# Fitting a nanobody to a Bacillus DUF1934 protein

An aspartate sits in a loop of our target, a DUF1934 domain-containing protein from Bacillus, with a phenylalanine right beside it. A binder here meets a negative charge and an oily ring at almost the same spot.

The target sequence is: MMKNGVPVQIHVHNVIQQGDDQNVIEFWTTGYYSTKDGATYIQYEEEHDFGHVKSLLKWTENELYIMRSGAVKMRQRFIEQQQTISNYETQYGTFRLATLTKSLGISTNQTDNRGTLKVHYDLNIGEEKHVHTLTIEYKEEQS

The starting nanobody is: EVQLVESGGGVVQPGGSLRLSCVASRIDVSRVAMAWYRQTPGNQRDWLATIGTYNLKLYADSVKGRFTVSRDNAKNTVYLQMNSLRPEDTALYYCRDERYGYWGQGTLVTVSS

Modelled complex:
Amino acid sequence: MMKNGVPVQIHVHNVIQQGDDQNVIEFWTTGYYSTKDGATYIQYEEEHDFGHVKSLLKWTENELYIMRSGAVKMRQRFIEQQQTISNYETQYGTFRLATLTKSLGISTNQTDNRGTLKVHYDLNIGEEKHVHTLTIEYKEEQS
Amino acid sequence: EVQLVESGGGVVQPGGSLRLSCVASRIDVSRVAMAWYRQTPGNQRDWLATIGTYNLKLYADSVKGRFTVSRDNAKNTVYLQMNSLRPEDTALYYCRDERYGYWGQGTLVTVSS
Repeated sequence: MMKNGVPVQIHVHNVIQQGDDQNVIEFWTTGYYSTKDGATYIQYEEEHDFGHVKSLLKWTENELYIMRSGAVKMRQRFIEQQQTISNYETQYGTFRLATLTKSLGISTNQTDNRGTLKVHYDLNIGEEKHVHTLTIEYKEEQS
Repeated sequence: EVQLVESGGGVVQPGGSLRLSCVASRIDVSRVAMAWYRQTPGNQRDWLATIGTYNLKLYADSVKGRFTVSRDNAKNTVYLQMNSLRPEDTALYYCRDERYGYWGQGTLVTVSS
């Protein structure tokens, strides 16, 4: 969708706690950064889980959306200290996700087209609870 | 070139437990979704459980609460813990790489008195 924008380098780091197990997902990629109507957008692509996925992040000062499409489809809404409900569409069917945002930190510099998003949240699906600490950093790509 | 090898099947009484293993070669189980299926004679393979790279675990309604999928990245292995087994759980169990579609050869689970 957002193919027009400033090229950025993106670093994704997600610590996921599930019971006694901890997994760290970390990668670097490139994508596009833009602003429109008071919101900031980052778009990138990744190869995970069920195949190729496009990820689009949209945020304002106090609200973050993470939208994924392709091999799966989902739209998570993050609002500090609130629970939101989303659908996770997969090849097996659609699953209900409950997201409880514990904290949402946004630090951006629009002059330099860089920033850091940090969101700490609980994710519930069925009887499973996953605790995420997600950090996403972006900065303008120097060519 | 990808190879998936299941093990841990056997004969168990109703109410018992088994742990199945799926050892992968030439694919990194931490970077793709891995799934378990089962098949009875004359039927299609039924999806049971999937574990994704973001640790999202999905279960079919028929096994939710009784089966747990997990993985050990150091051993490149995926597990299916099966509890409260019933005679209708008797089947050939397969693991599958959901990104590229490779299957293992299966391991037989028999639940009988």

All structures and binding effects here are computed, not measured. Residues are numbered sequentially along each chain, without an antibody scheme.

That aspartate is target D49, and its neighbour is F50. At the start, binder A33 in CDR1 rests against both. Binder W47, T50, L56 and L58 cover a largely aromatic surface formed by target F50, Y88, Y92, F95 and I125, while binder R99 in CDR3 pairs with target E47. Each round applies one or more mutations to the running best.

## CDR2 and the aspartate loop

Round 1 changes T to L at position 53, in CDR2, and is predicted to be beneficial. Leucine gives up the threonine side chain's hydrogen bond to target D49, but keeps the backbone bond and the packing there, and also reaches target I25. Binder E98 settles against target Y92 as well. The added nonpolar contact may outweigh the lost bond. L53 is carried forward.

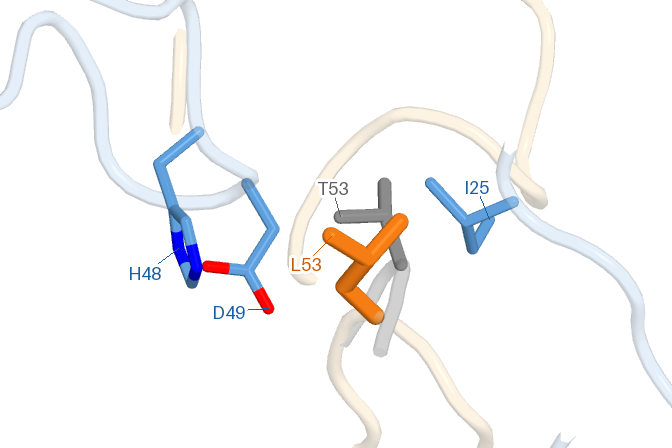
T to L at position 53, with the old side chain in gray, the new one in orange, and target I25, H48 and D49 in blue. Throughout, dashed lines are the polar contacts of just the one model drawn; the description keeps to bonds found in a majority of the models.

Round 2 tries Y to K at position 54, and the modelled interface improves. The tyrosine lay against target I16 and I25. Lysine keeps the I25 contact, forms a salt bridge with target E46, and makes backbone-mediated hydrogen bonds with target N23, E47 and D49. Neighbouring CDR2 backbone also engages target D49 as binder A33 lets go of it. A positive side chain plausibly suits this acidic stretch, and K54 stays.

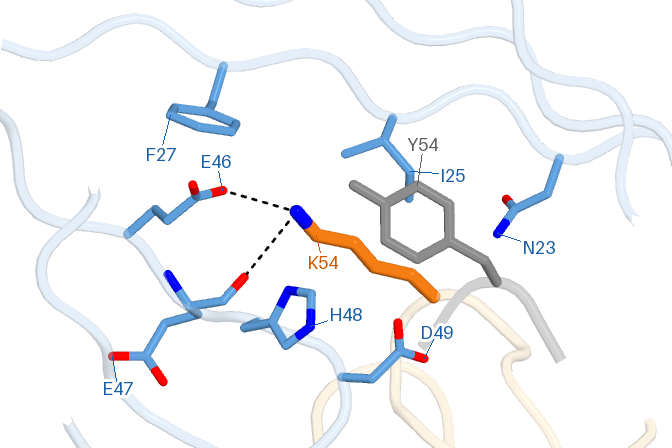
Y to K at position 54, with target N23, I25, E46, E47 and D49.

Round 3 combines G to R at position 52, L to V at position 53 and L to K at position 56. The set is predicted to be strongly deleterious. The variant cannot be placed reliably on the target, so its contacts are unknown. Binder L56 had been nestled against target D49, F50, Y88 and H130. Burying a charge there could be costly, but any of these mutations may be responsible.

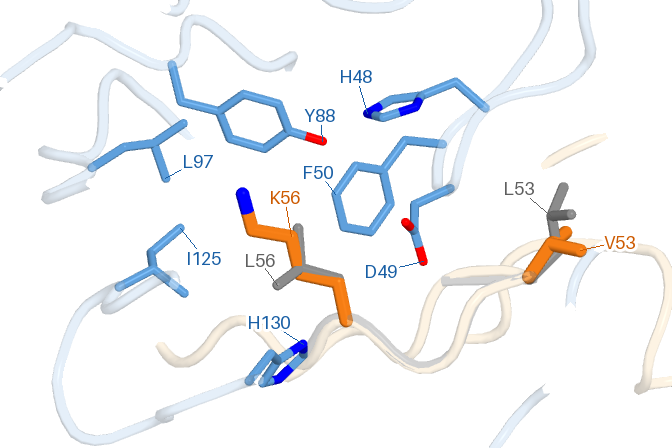
L to K at position 56 and L to V at position 53, overlaid on the earlier design's pose beside target D49, F50, Y88 and H130.

Round 4 brings R to K at position 31, G to E at position 52 and L to S at position 53, which together are predicted to boost binding. Where glycine only grazed the loop, binder E52 lies against target F50 and Y88 and hydrogen bonds to the tyrosine. Binder S53 restores a side-chain hydrogen bond to target D49, which K31 in CDR1 merely brushes.

These gains apparently outweigh placing a negative charge near target D49 and losing the salt bridge to target E46. Binder K54 now hydrogen bonds to target H48. All three mutations enter the running best, though this round cannot divide the credit.

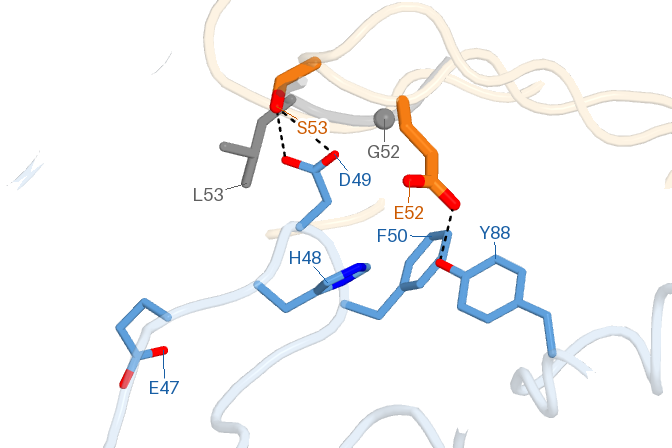
G to E at position 52 and L to S at position 53, with target H48, D49, F50 and Y88.

## The aromatic patch

Round 5 makes V to A at position 32, E to D at position 52 and L to F at position 58. The modelled interface deteriorates sharply. Binder position 32 hardly meets the target either way. The shorter D52 remains near the charge of target D49 but no longer reaches target F50 or Y88, while binder F58 trades target Y92 for I125. Either loss could matter.

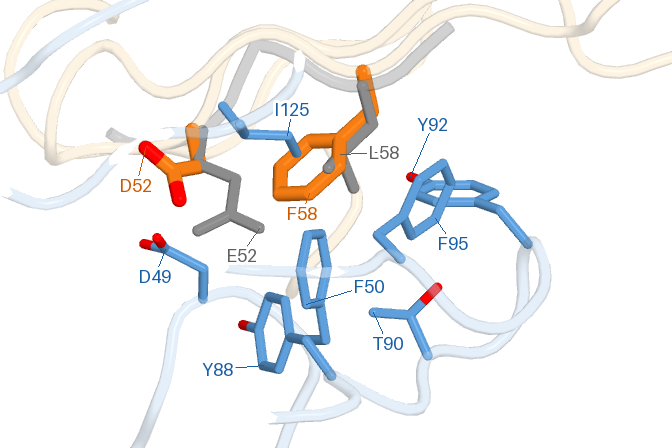
L to F at position 58 and E to D at position 52, with target D49, F50, Y88, Y92 and F95.

In round 6, L to K at position 58 is predicted to diminish binding greatly. This CDR2 leucine touches target Y88, Y92 and F95. Lysine keeps the latter two and adds target I125, but loses Y88, and binder K54 loses its bond to target H48. A flexible, charged chain is probably a poor substitute for a branched hydrocarbon among these rings.

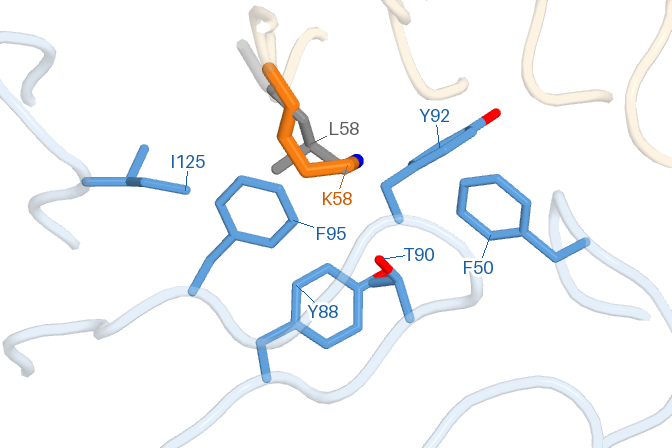
L to K at position 58, with target Y88, Y92, F95 and I125.

## Around target D49 and F50

Round 7 changes A to L at position 33, in CDR1, and is predicted to be deleterious. Leucine touches target D49 and F50 just as alanine does. Nearby, however, binder T50 slips off target F50, binder E52 stops packing against target Y88, and the bond to target H48 disappears. The extra bulk seems to unsettle its neighbours without finding a new partner.

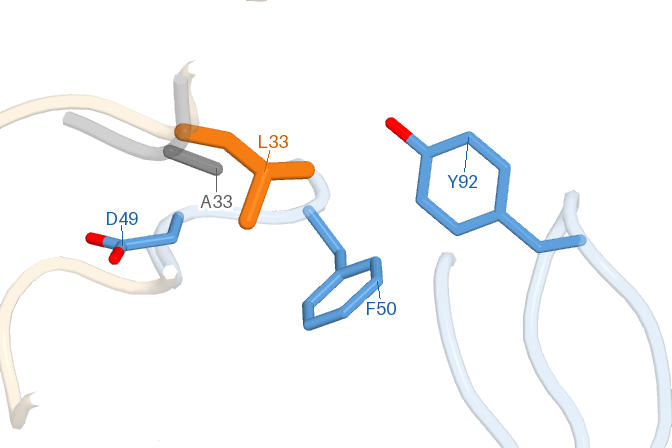
A to L at position 33, with target D49, F50 and Y92.

Round 8 joins E to P at position 52, L to M at position 56 and R to K at position 99, and predicted binding falls steeply. Proline touches target D49 but drops glutamate's contacts with target F50 and Y88. Methionine also leaves Y88, lying against target L97, L123, I125 and H130. Binder K99, although still positive, does not hold the salt bridge to target E47. The separate costs cannot be untangled.

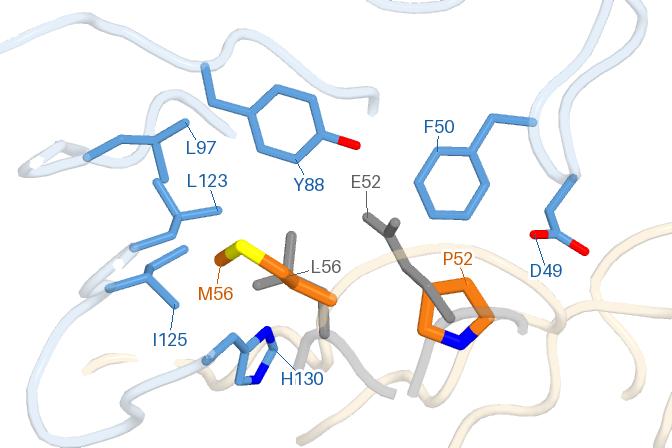
L to M at position 56 and E to P at position 52, with target D49, Y88, L97, L123, I125 and H130.

With E to L at position 52 alone, in round 9, the modelled interface deteriorates. Leucine removes the like-charge pairing with target D49 and still covers target F50, which sounds attractive. But it cannot hydrogen bond to target Y88, and binder L56 and L58 lose that ring too. Engaging the tyrosine appears to be worth more than relieving the repulsion.

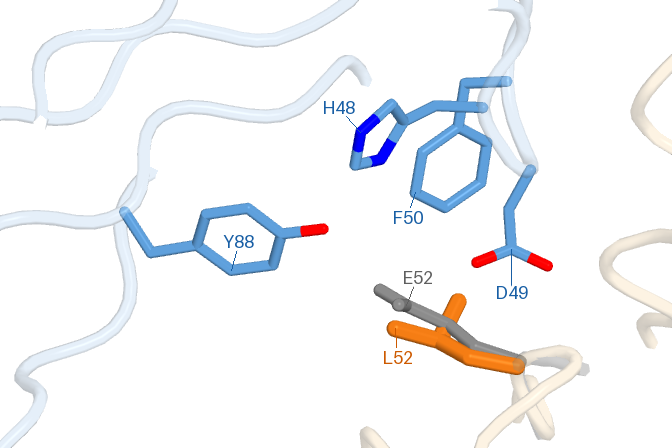
E to L at position 52, with target D49, F50 and Y88.

## The rim and centre of the CDR2 footprint

Round 10 introduces N to K at position 55, Y to P at position 59 and R to G at position 99, a combination predicted to diminish binding. Unlike the loosely placed asparagine, binder K55 forms a salt bridge with target D21 and leans on target N23. Binder position 59 only skims target F95 before and after. Glycine erases the bridge to target E47, which may offset the gain, and proline could also strain the backbone.

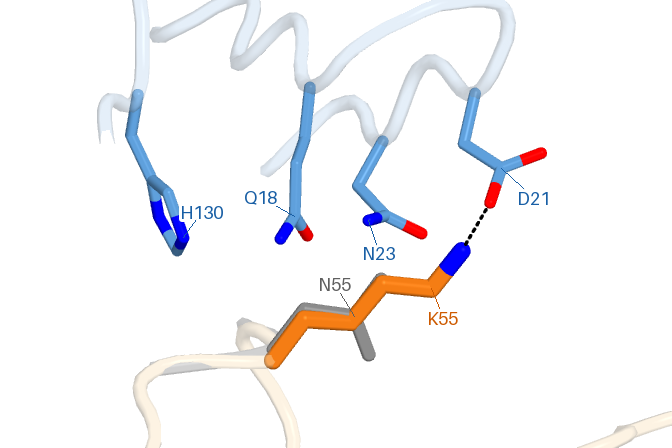
N to K at position 55, with target Q18, D21, N23 and H130.

Round 11, E to A at position 52, is predicted to be highly deleterious. Alanine scarcely reaches target D49 and makes none of glutamate's contacts with target F50 and Y88. Binder L58 also loses target Y88. Since leucine costs less here, the pattern suggests that both side-chain reach and a hydrogen-bonding tip contribute.

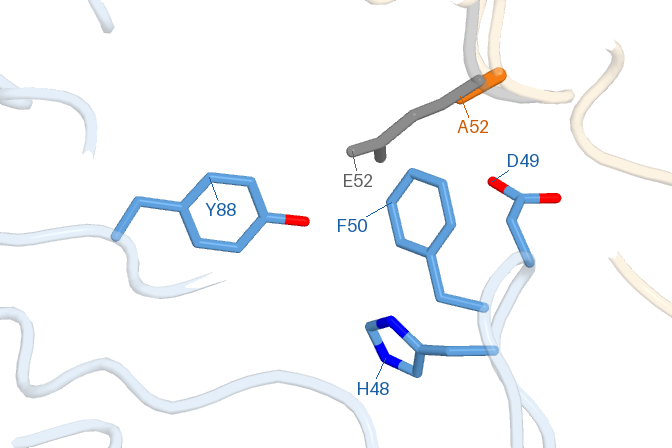
E to A at position 52, with target D49, F50 and Y88.

Round 12 changes N to L at position 55 and is predicted to be neutral. Leucine turns glancing contacts into packing against target I16, Q18, D21, Q22 and N23, with a backbone hydrogen bond to target H130. Meanwhile, binder K57 leaves target E128. Covering a mostly polar rim with hydrocarbon may simply earn little. The running best keeps N55.

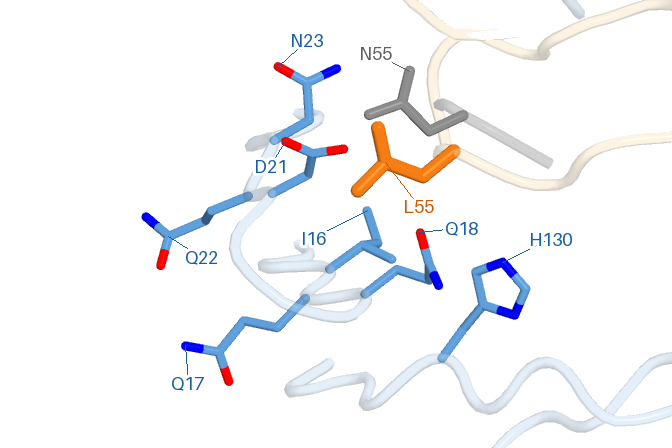
N to L at position 55, with target I16, Q18, D21, Q22, N23 and H130.

Round 13 combines S to N at position 53, N to D at position 55 and K to R at position 57. The modelled interface deteriorates. Binder N53 preserves the hydrogen bonds to target D49, and binder R57 adds one to target Q18. Binder D55 bonds to target N23 but sits near the like charge of target D21. That repulsion is a possible cause, as the other contacts do not explain the decline.

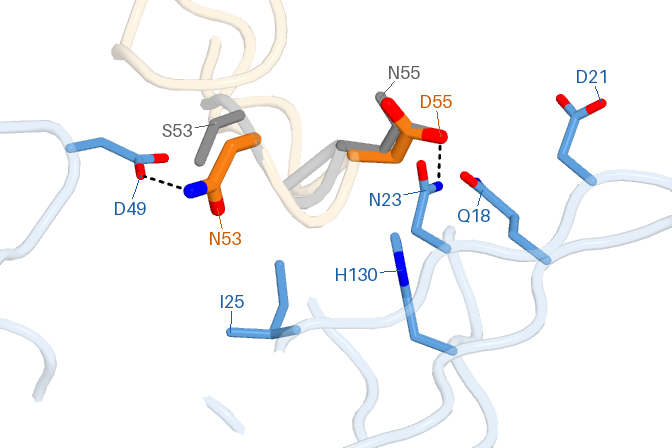
N to D at position 55 and S to N at position 53, with target Q18, D21, N23 and D49.

## The aromatic rings and the adjoining loop

In round 14, L to S at position 58 is predicted to weaken binding severely. Small, polar serine retains target F95 but falls short of target Y88 and Y92. Binder K54 and K57 also lose contacts with target H48 and E128. Each replacement tried at position 58 gives up part of the aromatic cluster, suggesting that leucine's shape matters along with its oiliness.

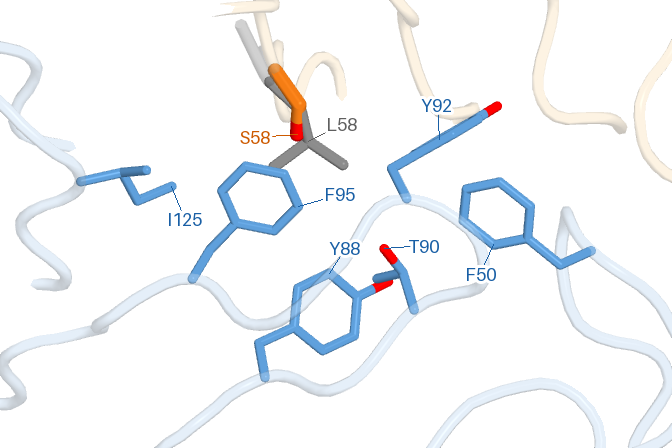
L to S at position 58, with target Y88, Y92 and F95.

Round 15 tries A to H at position 33, and the modelled interface deteriorates badly. Histidine keeps alanine's contacts with target D49 and F50 and even adds a hydrogen bond to the D49 backbone. Yet binder T50 loses target F50, just as it does with leucine at position 33. Crowding is a reasonable inference, though the contacts do not explain the size of the drop.

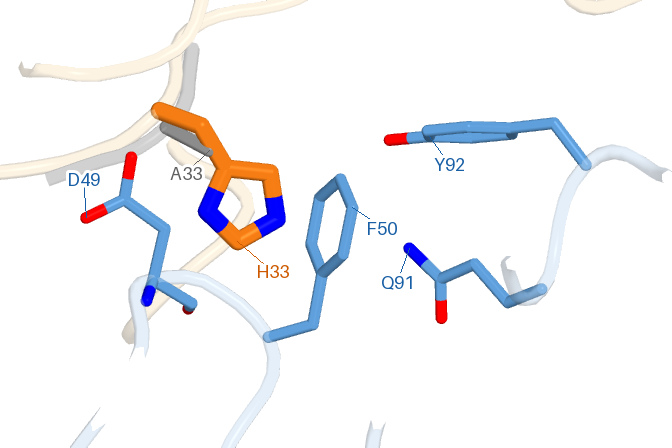
A to H at position 33, with target D49, F50, Q91 and Y92.

Round 16 makes E to L at position 52, S to Y at position 53 and N to F at position 55. Together they are predicted to be strongly deleterious. Leucine again forfeits target Y88. Tyrosine reaches target I25 but loses serine's side-chain bond to target D49, and phenylalanine rests on target N23. The drop is larger than with L52 alone, so one or both aromatic additions probably add to the cost.

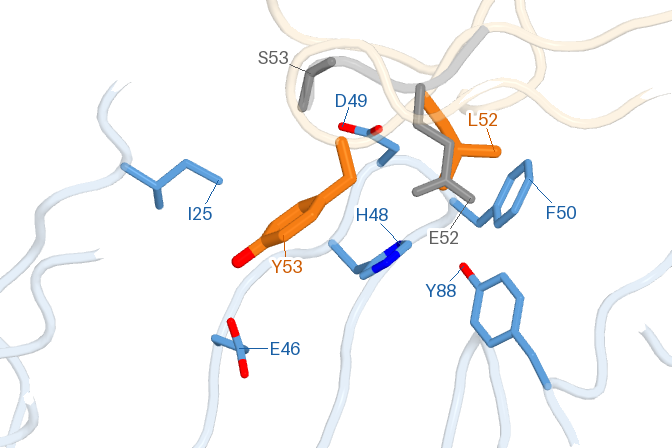
E to L at position 52 and S to Y at position 53, with target I25, D49, F50 and Y88.

## The whole interface

The overall best is the design from round 4, predicted to bind far better than the start. Its net mutations are R to K at position 31, G to E at position 52, T to S at position 53 and Y to K at position 54.

Its sequence is: EVQLVESGGGVVQPGGSLRLSCVASRIDVSKVAMAWYRQTPGNQRDWLATIESKNLKLYADSVKGRFTVSRDNAKNTVYLQMNSLRPEDTALYYCRDERYGYWGQGTLVTVSS

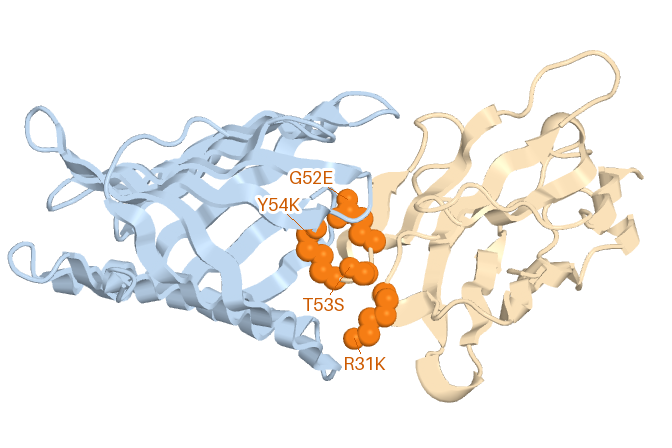
The final complex, with the target in pale blue, the binder in pale orange and the side chains that differ from the start as orange spheres.

The predictions favor a binder that covers the target's aromatic rings while hydrogen bonding to its aspartate loop. The clearest preferences on the binder are a small alanine at 33, a leucine at 58 spanning target Y88, Y92 and F95, and a glutamate at 52 long enough to lie on target F50 and bond to Y88. Lysine is favored over tyrosine at 54, beside the target's acidic stretch. Position 53 appears more permissive, with both leucine and serine keeping a backbone bond to target D49.

Binder W47, T50, L56 and E98 complete the cover over the rings, and binder R99 pairs with target E47, although none is tested by a lone mutation. The predictions argue against bulk at 33, charged or small polar side chains at 58, and short or purely nonpolar ones at 52. Extra contacts at the rim around binder position 55 bring no clear predicted gain, so keeping the hold on target F50, Y88 and Y92 comes first.